The target is purine nucleoside phosphorylase from Alteromonadaceae.

Target sequence: MSSDIPLILPTWQAPANVVAYTTTRHGGCSDGNYASLNVGNHVGDCTEQVCRNRSLLPHHEKLHWLNQVHGHRVVQLPTTQTEADAAVSRSAGHFCAVMTADCVPVLLCNQDGSEVAAIHAGWKGLHLKVIEHTIAAMQSPANTLLAWIGPAISQACYEVSEQVARHFSQYPGAVIRSDNADKYLLDLPMVAHSQLASLGLQHITPSALCTYADERFFSHRQATHQQQQQTGRMVSVIGLRGV

Starting binder sequence: DDDDEIAEEIEELIEKAKRLIRILRRRNPVLSRRFARVLRYYQKQAGSNPREVLAAFAYFLITLQPVLQFRAGR

The two are predicted to dock like this:
């Protein structure tokens, strides 16, 4: 099933058989705070509208939807397990999917187009080393992997407490003092990039798109600042085309 | 000279970033100040790691550019 929804496509040199994209908030049927392409079932939106939105996604029948808990668990597809924050696939029939609204989506593929992964990385997942656990679950050596860091909240928009920020002081520049006392600006994409690089990846492509500041995206932090109780979710997808 | 060309490119990117941040200030002064704090970090790094800083400025501008399409209430 093809659709004409707007997508963010990675600008990486992945093999031609790798399908990868991130959705925007546009092109769906949801209303209000979820307008319009919300794919999250856990955020209070109408179930029928979420099902319809999901059906618009390229290769929607192949997606493995996760119940993400901001942990470090990684699943190998195919599986019936859904509680995880990352997935790995070596099968054309099973695509990896992670939902975000500010947290960092990381997509991975190897250079021969035989293995893919998707990672949901918030500050808790980064602290718990979800990226390292995902690389360890893959069969490909880290130096043969390409990574794309999808749209996420940027440092200027992500004010956190000192208790959160102190977990990341080892990453130069990832923590900058805010204009509010005892608050810091945390660069989640940069932490993700640094962890990938330290594991041996040599080809890491950031999107540099900010979910808070760019109106094309759902942002949990932006919704909170606008006194909204909930917002929708984008999905980042990666999979292998069949023969 | 490659170092001189990199330094000139960085200066041009800094000035472009300052202009965008100034435009943003009229719409969102808090966000404008926070982008400015991040810009100062990259300026400090330019003397030590000029090629990395050039790439960082290019990405910083990609981040900042769509913010200017944001209008009141959107």
């Amino acid at each position: 099933m093809s659709s004409d929804i707007p997508l963010i496509l990675p600008t990486w040199q992945a093999p031609a058989n790798v399908v990868a994209y991130t959705t925007t908030r546009h092109g769906g049927c949801s209303d209000g705070n979820y307008a319009s392409l919300n794919v999250g079932n856990h955020v209070g939106d109408c179930t029928e509208q979420v099902c319809r939105n999901r059906s618009l996604l390229p290769h929607h029948e192949k997606l493995h939807w996760l119940n993400q808990v901001h942990g470090h668990r990684v699943v190998q597809l195919p599986t019936t397990q859904t509680e995880a924050d990352a997935a790995v696939s070596r099968s054309a029939g099973h695509f990896c999917a992670v939902m975000t609204a500010d947290c960092v989506p990381v997509l991975l593929c190897n250079q021969d187009g035989s293995e893919v992964a998707a990672i949901h990385a918030g500050w808790k997942g980064l602290h718990l080393k979800v990226i390292e656990h995902t690389i360890a679950a893959m069969q490909s050596p880290a130096n043969t992997l390409l990574a794309w860091i999808g749209p996420a909240i940027s440092q200027a928009c992500y004010e956190v407490s000192e208790q959160v920020a102190r977990h990341f002081s080892q990453y130069p520049g990832a923590v900058i003092r805010s204009d509010n006392a005892d608050k810091y600006l945390l660069d989640l994409p940069m932490v993700a990039h640094s962890q990938l690089a330290s594991l041996g990846l040599q080809h890491i492509t950031p999107s540099a798109l900010c979910t808070y500041a760019d109106e094309r995206f759902f942002s949990h932090r932006q919704a909170t600042h606008q006194q909204q109780q909930q917002t929708g979710r984008m999905v980042s997808v990666i999979g292998l085309r069949g023969v | 000279d490659d170092d001189d060309e990199i330094a000139e490119e960085i200066e041009e990117l800094i000035e472009k970033a300052k202009r965008l941040i100034r435009i943003l200030r009229r719409r969102n002064p808090v966000l404008s100040r926070r982008f400015a704090r991040v810009l100062r970090y990259y300026q400090k790094q330019a003397g030590s790691n000029p090629r990395e800083v050039l790439a960082a400025f290019a990405y910083f501008l990609i981040t900042l550019q769509p913010v200017l399409q944001f209008r009141a209430g959107r």

All structures and binding outcomes described here come from prediction rather than experiment.

The first design carries Arg34→Ile in the binder's second helix. Arg34 lies against target Ala156, Glu159 and Leu185 and forms salt bridges with Glu159 and Asp179. The mutation is predicted to impair binding severely, and the binder can no longer be placed reliably. A short, branched hydrocarbon probably cannot replace arginine's reach and charge beside these acidic residues.

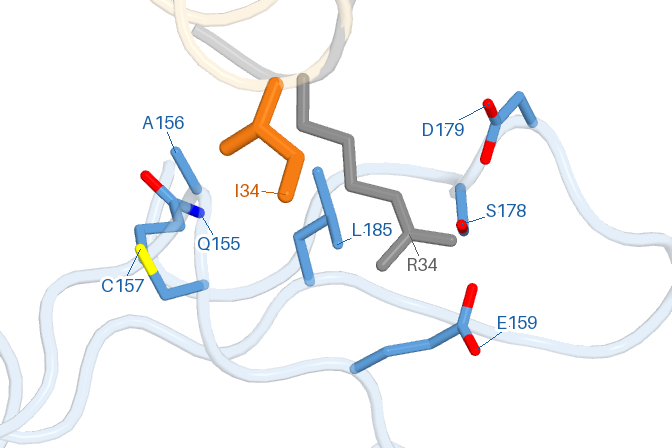
Binder Arg34→Ile is overlaid on the earlier pose near target Ala156, Glu159, Asp179 and Leu185, with the old side chain gray, the new one orange and target residues blue. Each close-up shows one of several predicted models, with close polar atoms joined by dashes; the text goes by what most predictions agree on, which may be fewer bonds.

The next design combines Arg34→Tyr with Val38→Tyr, replacing both that arginine and a valine that rests on target Gln155 and Ala156. Predicted binding is greatly reduced, and no dependable arrangement of the complex emerges. Lost charge or crowding by the rings could be responsible, but this design cannot separate the mutations.

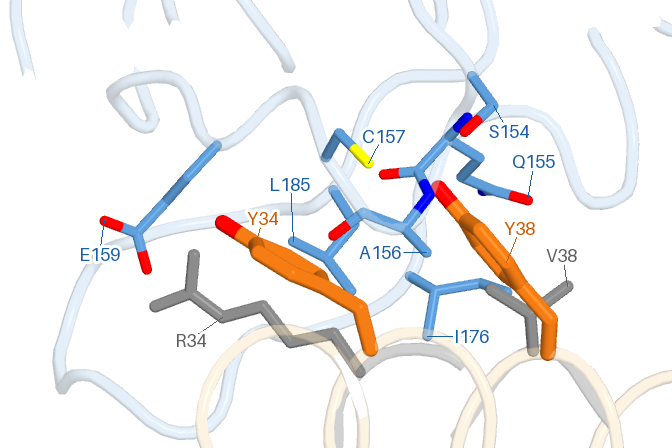
Arg34→Tyr and Val38→Tyr are overlaid on the earlier pose near target Gln155, Ala156 and Glu159.

Phe35→Met changes a binder residue that sits against target Ala156. Predicted binding falls sharply, leaving the binder's position uncertain. Flexible methionine may lack the flat, rigid surface needed here, although the modest original contact does not fully explain so large a loss.

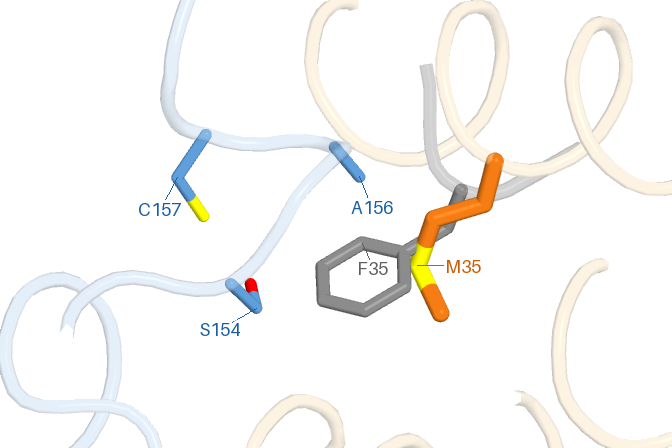
Phe35→Met is shown with target Ser154, Ala156 and Cys157.

Arg34→Tyr is then tested alone, again removing the arginine that pairs with target Glu159 and Asp179. It is predicted to impair binding strongly, with no trustworthy placement. This mutation therefore suffices for a large loss without Val38→Tyr. Like isoleucine, tyrosine is uncharged, which suggests that bulk is no substitute for a long, basic side chain here.

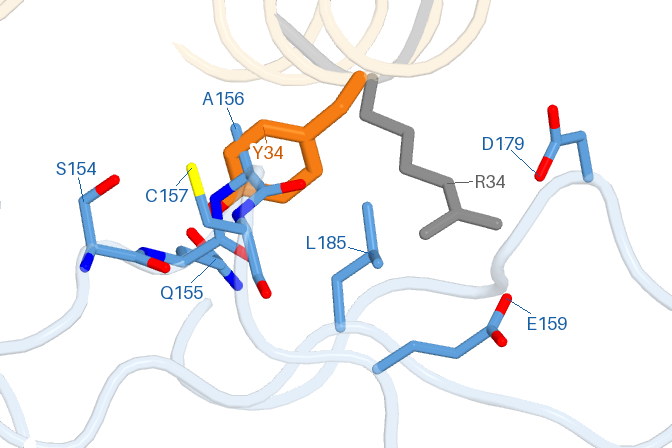
Arg34→Tyr is overlaid on the earlier pose near target Ala156, Glu159, Asp179 and Leu185.

Arg37→Ser alters the next turn of the helix, where the arginine hydrogen-bonds to the backbone of target Arg177 and lies along Ser178 and Asp179. Predicted binding is much reduced, and the complex has no well-defined arrangement. Serine can form hydrogen bonds but is probably too short to reach this stretch of the target.

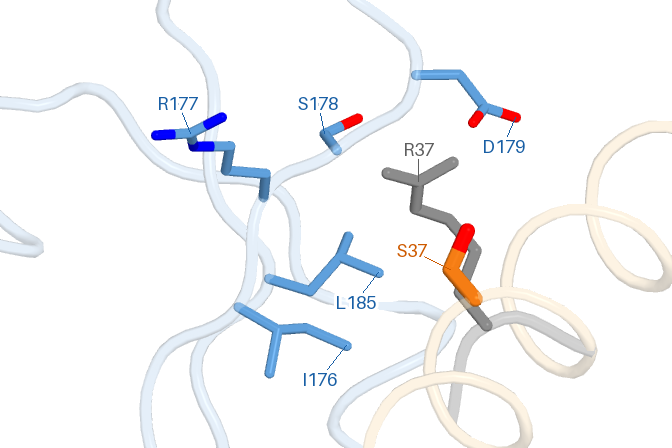
Arg37→Ser is shown with target Arg177, Ser178 and Asp179.

Arg34→Leu and Arg37→Met together replace the binder arginines that flank target Asp179. The pair is predicted to impair binding severely, and the binding geometry is again unresolved. Neither new side chain offers a charge or a hydrogen-bond donor, a plausible cause, though their separate effects are unknown. The starting sequence remains the working design.

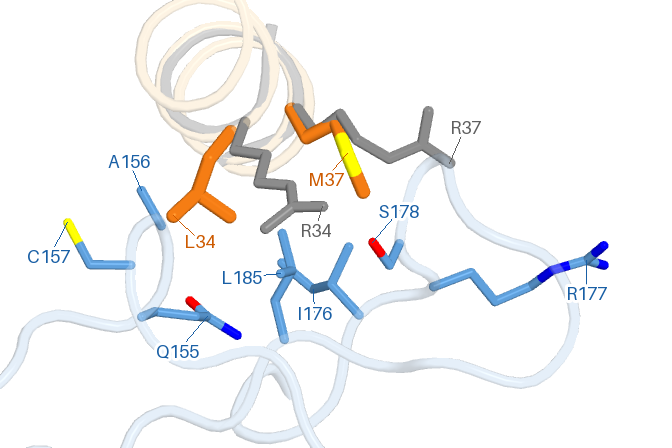
Arg34→Leu and Arg37→Met are overlaid on the earlier pose near target Ala156, Arg177, Ser178 and Leu185.

In the binder's third helix, Pro66→Asn replaces a proline that only grazes target Asp214 and Arg216. Predicted binding is greatly improved, and this becomes the working design. Asn66 hydrogen-bonds to the backbone of target Ala208 and rests against Leu209. Its amide likely anchors the binder to this loop, and removing proline may also make the helix more regular. Elsewhere, binder Arg37 gains a salt bridge to Asp179, while Arg34 loses its salt bridges and its contact with Leu185, so those interactions are not required in every pose.

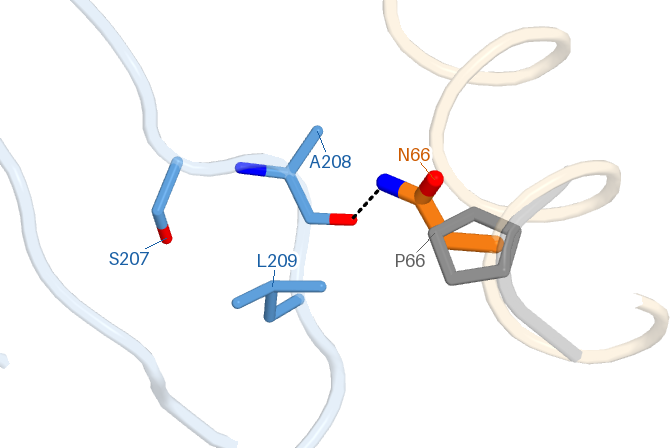
Pro66→Asn is shown with target Ser207, Ala208 and Leu209, with the old binder overlaid on the new pose.

Thr63→Val changes a binder residue that, in the working design, only brushes target Ser154, Ala208 and Cys210. The mutation is predicted to improve binding and is carried forward. Val63 settles against Ala208, although binder Tyr41 loses a hydrogen bond to the backbone of target Gly173. Valine keeps threonine's shape but swaps its hydroxyl for a methyl group, which probably suits the nonpolar alanine better.

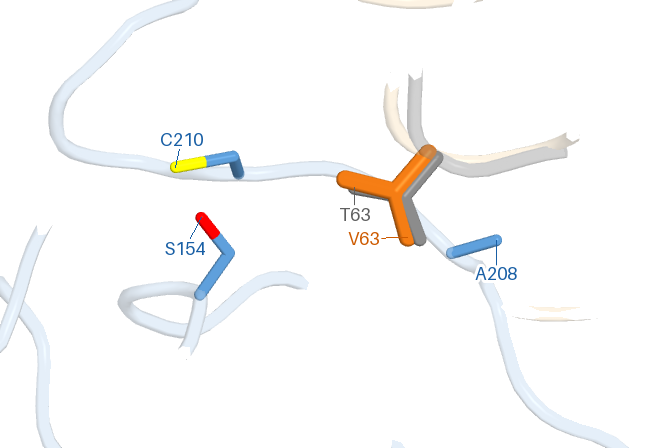
Thr63→Val is shown with target Ser154, Ala208 and Cys210.

Leu31→Ala shortens a second-helix side chain that now rests on target Tyr212 and Ala213. Predicted binding drops steeply. Ala31 scarcely reaches Ala213, and contacts of binder Tyr41 with Gly173 and binder Phe70 with Asp214 also disappear. Leucine's nonpolar bulk appears to help seat the wider interface.

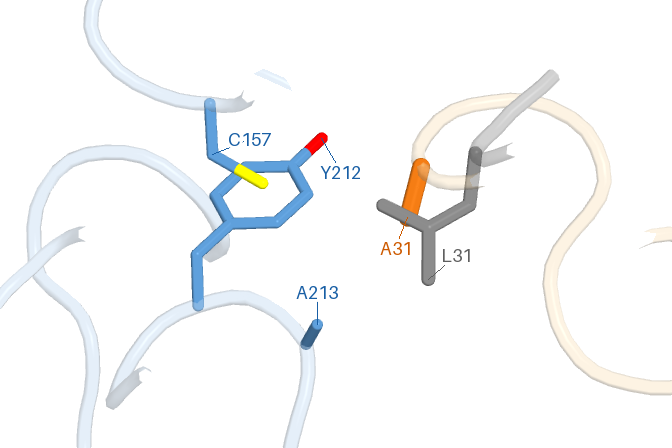
Leu31→Ala is shown with target Cys157, Tyr212 and Ala213.

The following design pairs Val67→Trp with Phe70→Asn. Binder Val67 contacts target Ala213, while Phe70 lies against Asp214 and Arg216. Together, the mutations are predicted to impair binding greatly. Trp67 still meets Ala213, but Asn70 keeps only Asp214, and binder Leu31 leaves Tyr212 and Ala213. Binder Arg33 and Arg34 gain salt bridges as Arg37 loses its own. The large indole may displace the binder, or the phenyl ring may be missed; either way, the new charge pairs do not compensate.

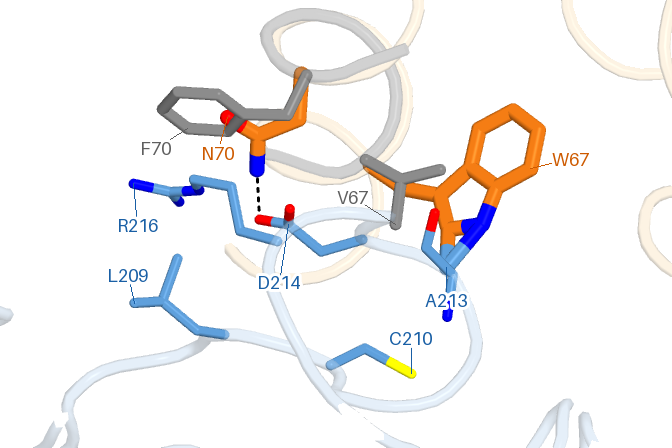
Val67→Trp and Phe70→Asn are shown with target Leu209, Ala213, Asp214 and Arg216.

Near the binder's C-terminus, Ala72→Pro replaces a residue in marginal contact with target Glu215. Predicted binding is essentially unchanged, and the working design keeps alanine. Pro72 makes no persistent contact with the target. Any helix distortion probably falls too near the chain end to matter.

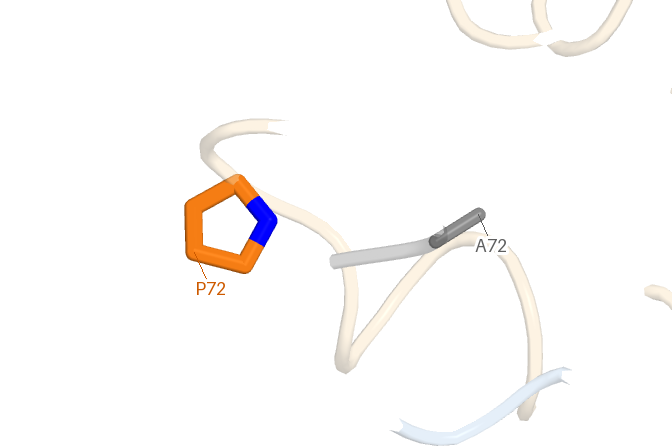
Ala72→Pro is shown with the old binder overlaid on the new pose and no target residue close enough to draw.

Arg71→Lys changes the neighboring binder residue, which lightly touches target Ala213 and Glu215. It has little effect on predicted binding and is not adopted. Lys71 remains at the fringe of Glu215, and binder Phe70 loses contact with Asp214. A charge-preserving swap seems to matter little at this edge.

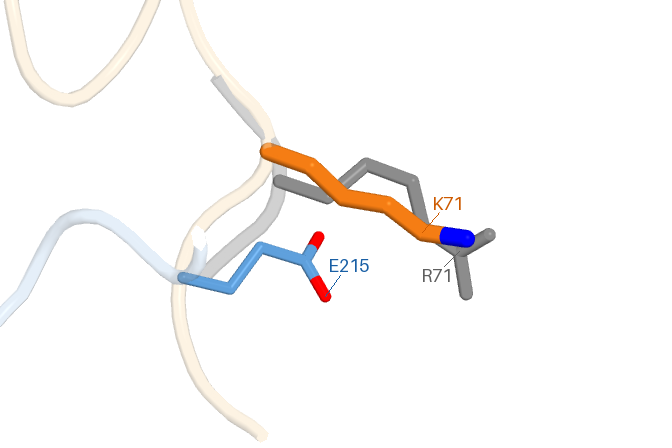
Arg71→Lys is shown with target Glu215.

Leu31→Tyr and Arg37→Trp are introduced together. Binder Leu31 sits on target Tyr212 and Ala213, while Arg37 bonds to the Arg177 backbone and pairs with Asp179. Predicted binding is reduced. Tyr31 keeps leucine's partners and adds a hydrogen bond to target Gln222. Trp37 retains the backbone bond and lies along Ser178 and Asp179, but the salt bridges from binder positions 37 and 40 to Asp179 are gone. Weaker charge pairing may contribute, although either mutation could cause the loss.

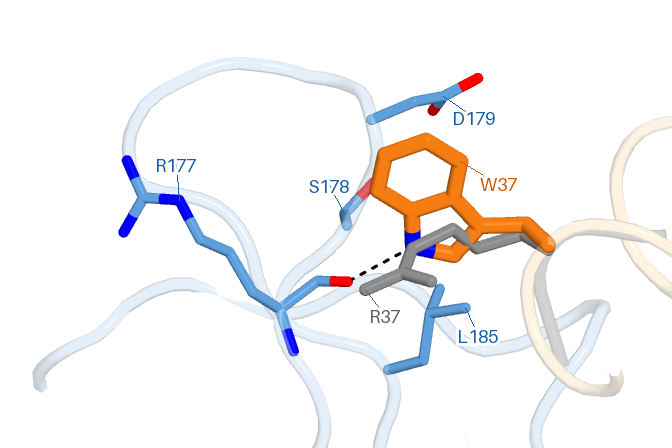
Arg37→Trp is shown with target Arg177, Ser178, Asp179 and Leu185.

Val63→Leu enlarges the binder side chain resting on target Ala208. Predicted binding stays about the same, so valine is retained. Leu63 additionally reaches target Ser154, Leu209 and Cys210. The site appears to accept either aliphatic residue, with no evident reward for the broader contact.

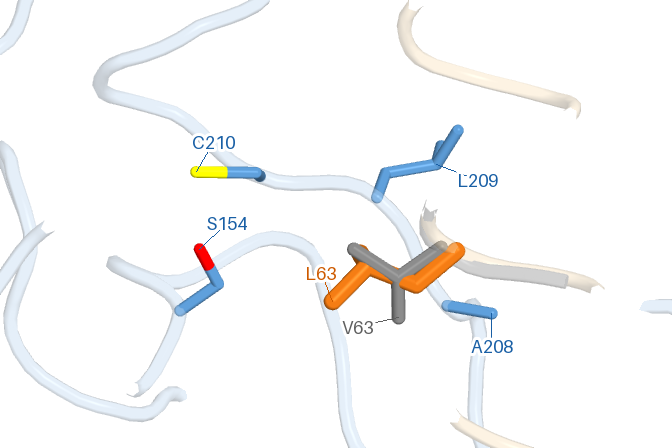
Val63→Leu is shown with target Ser154, Ala208, Leu209 and Cys210.

Leu31→Tyr is next made alone, replacing the leucine against target Tyr212 and Ala213. It is predicted to impair binding. Tyr31 again keeps those contacts and hydrogen-bonds to Gln222, but binder Val38 loses touch with target Ile176. The larger ring may nudge the helix out of place. This mutation could account for the earlier loss alongside Arg37→Trp, and together with the alanine result it suggests a preference for a medium-sized nonpolar residue.

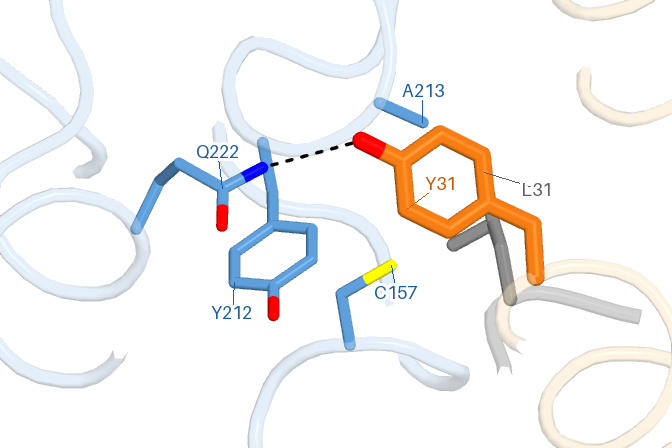
Leu31→Tyr is shown with target Tyr212, Ala213 and Gln222.

Another design combines Val38→Ile with Gln43→Glu. Binder Val38 contacts target Ala156 and Ile176, whereas Gln43 has no lasting target contact. Predicted binding is improved, and both mutations enter the working design. Ile38 keeps valine's partners and adds Gln155 and Leu185, while Glu43 stays clear of the target. Binder Leu31 shifts from Tyr212 and Ala213 to Ala156 and Cys157, and Arg33 takes over from Arg37 in pairing with Asp179. Fuller packing by isoleucine is a plausible explanation, but an indirect effect of glutamate cannot be excluded.

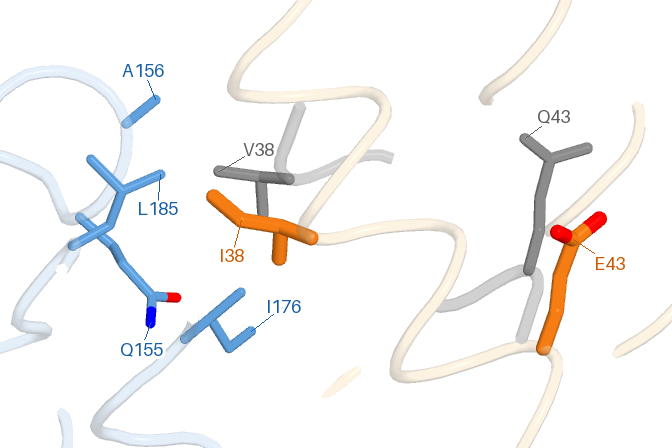
Val38→Ile and Gln43→Glu are shown with target Gln155, Ala156, Ile176 and Leu185.

Ala56→Asn and Ile62→Ala both alter the third helix, where Ala56 skims target Met190 and Ile62 rests against Ala208. Predicted binding is roughly unchanged, and neither mutation is kept. Asn56 makes firmer contact with Met190, while Ala62 largely withdraws from Ala208. A gain may offset a loss, or both effects may be small.

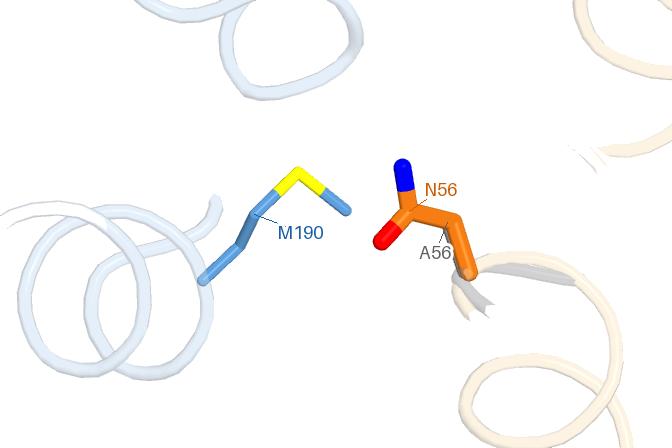
Ala56→Asn is shown with target Met190.

The best design overall carries Val38→Ile, Gln43→Glu, Thr63→Val and Pro66→Asn. Its interface is modelled with confidence, and its predicted binding is much better than that of the starting binder.

Final binder sequence: DDDDEIAEEIEELIEKAKRLIRILRRRNPVLSRRFARILRYYEKQAGSNPREVLAAFAYFLIVLQNVLQFRAGR

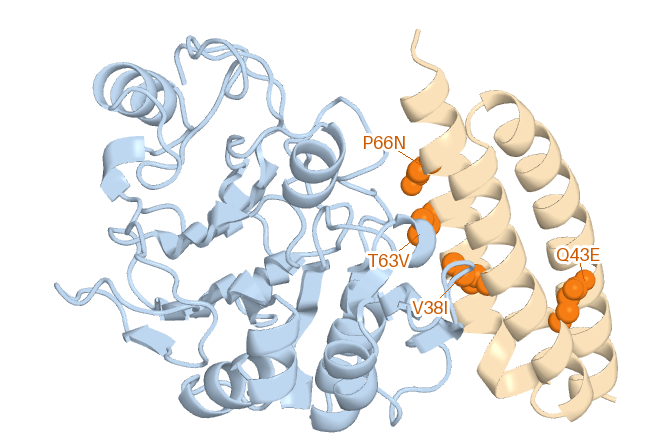
The final complex is shown with the target pale blue, the binder pale orange and the side chains that differ from the start as orange spheres.

For this target, the predictions favor a binder that combines close nonpolar packing with hydrogen bonds to exposed backbone. On the second helix, they favor leucine at 31, phenylalanine at 35 and an aliphatic residue at 38 (isoleucine in the best design), clustered around target Ala156. Long, basic side chains suit the acidic patch of Glu159 and Asp179. In the final model, binder Arg33 and Arg34 supply the salt bridges, Arg37 bonds to the backbone of Arg177 and Ser178, and Tyr41 bonds to that of Gly173.

On the third helix, the clearest preference is for asparagine over proline at 66, where it bonds to the target Ala208 backbone, with valine or leucine at 63 alongside. Binder Tyr59, Ile62, Val67 and Phe70 cover the target loop from Pro206 to Arg216, while positions 71 and 72 appear tolerant. The predictions disfavor uncharged replacements at 34, serine at 37, methionine at 35, alanine or tyrosine at 31, and tryptophan at 67 combined with asparagine at 70. An extra hydrogen bond or salt bridge does not reliably improve predicted binding when packing is lost elsewhere.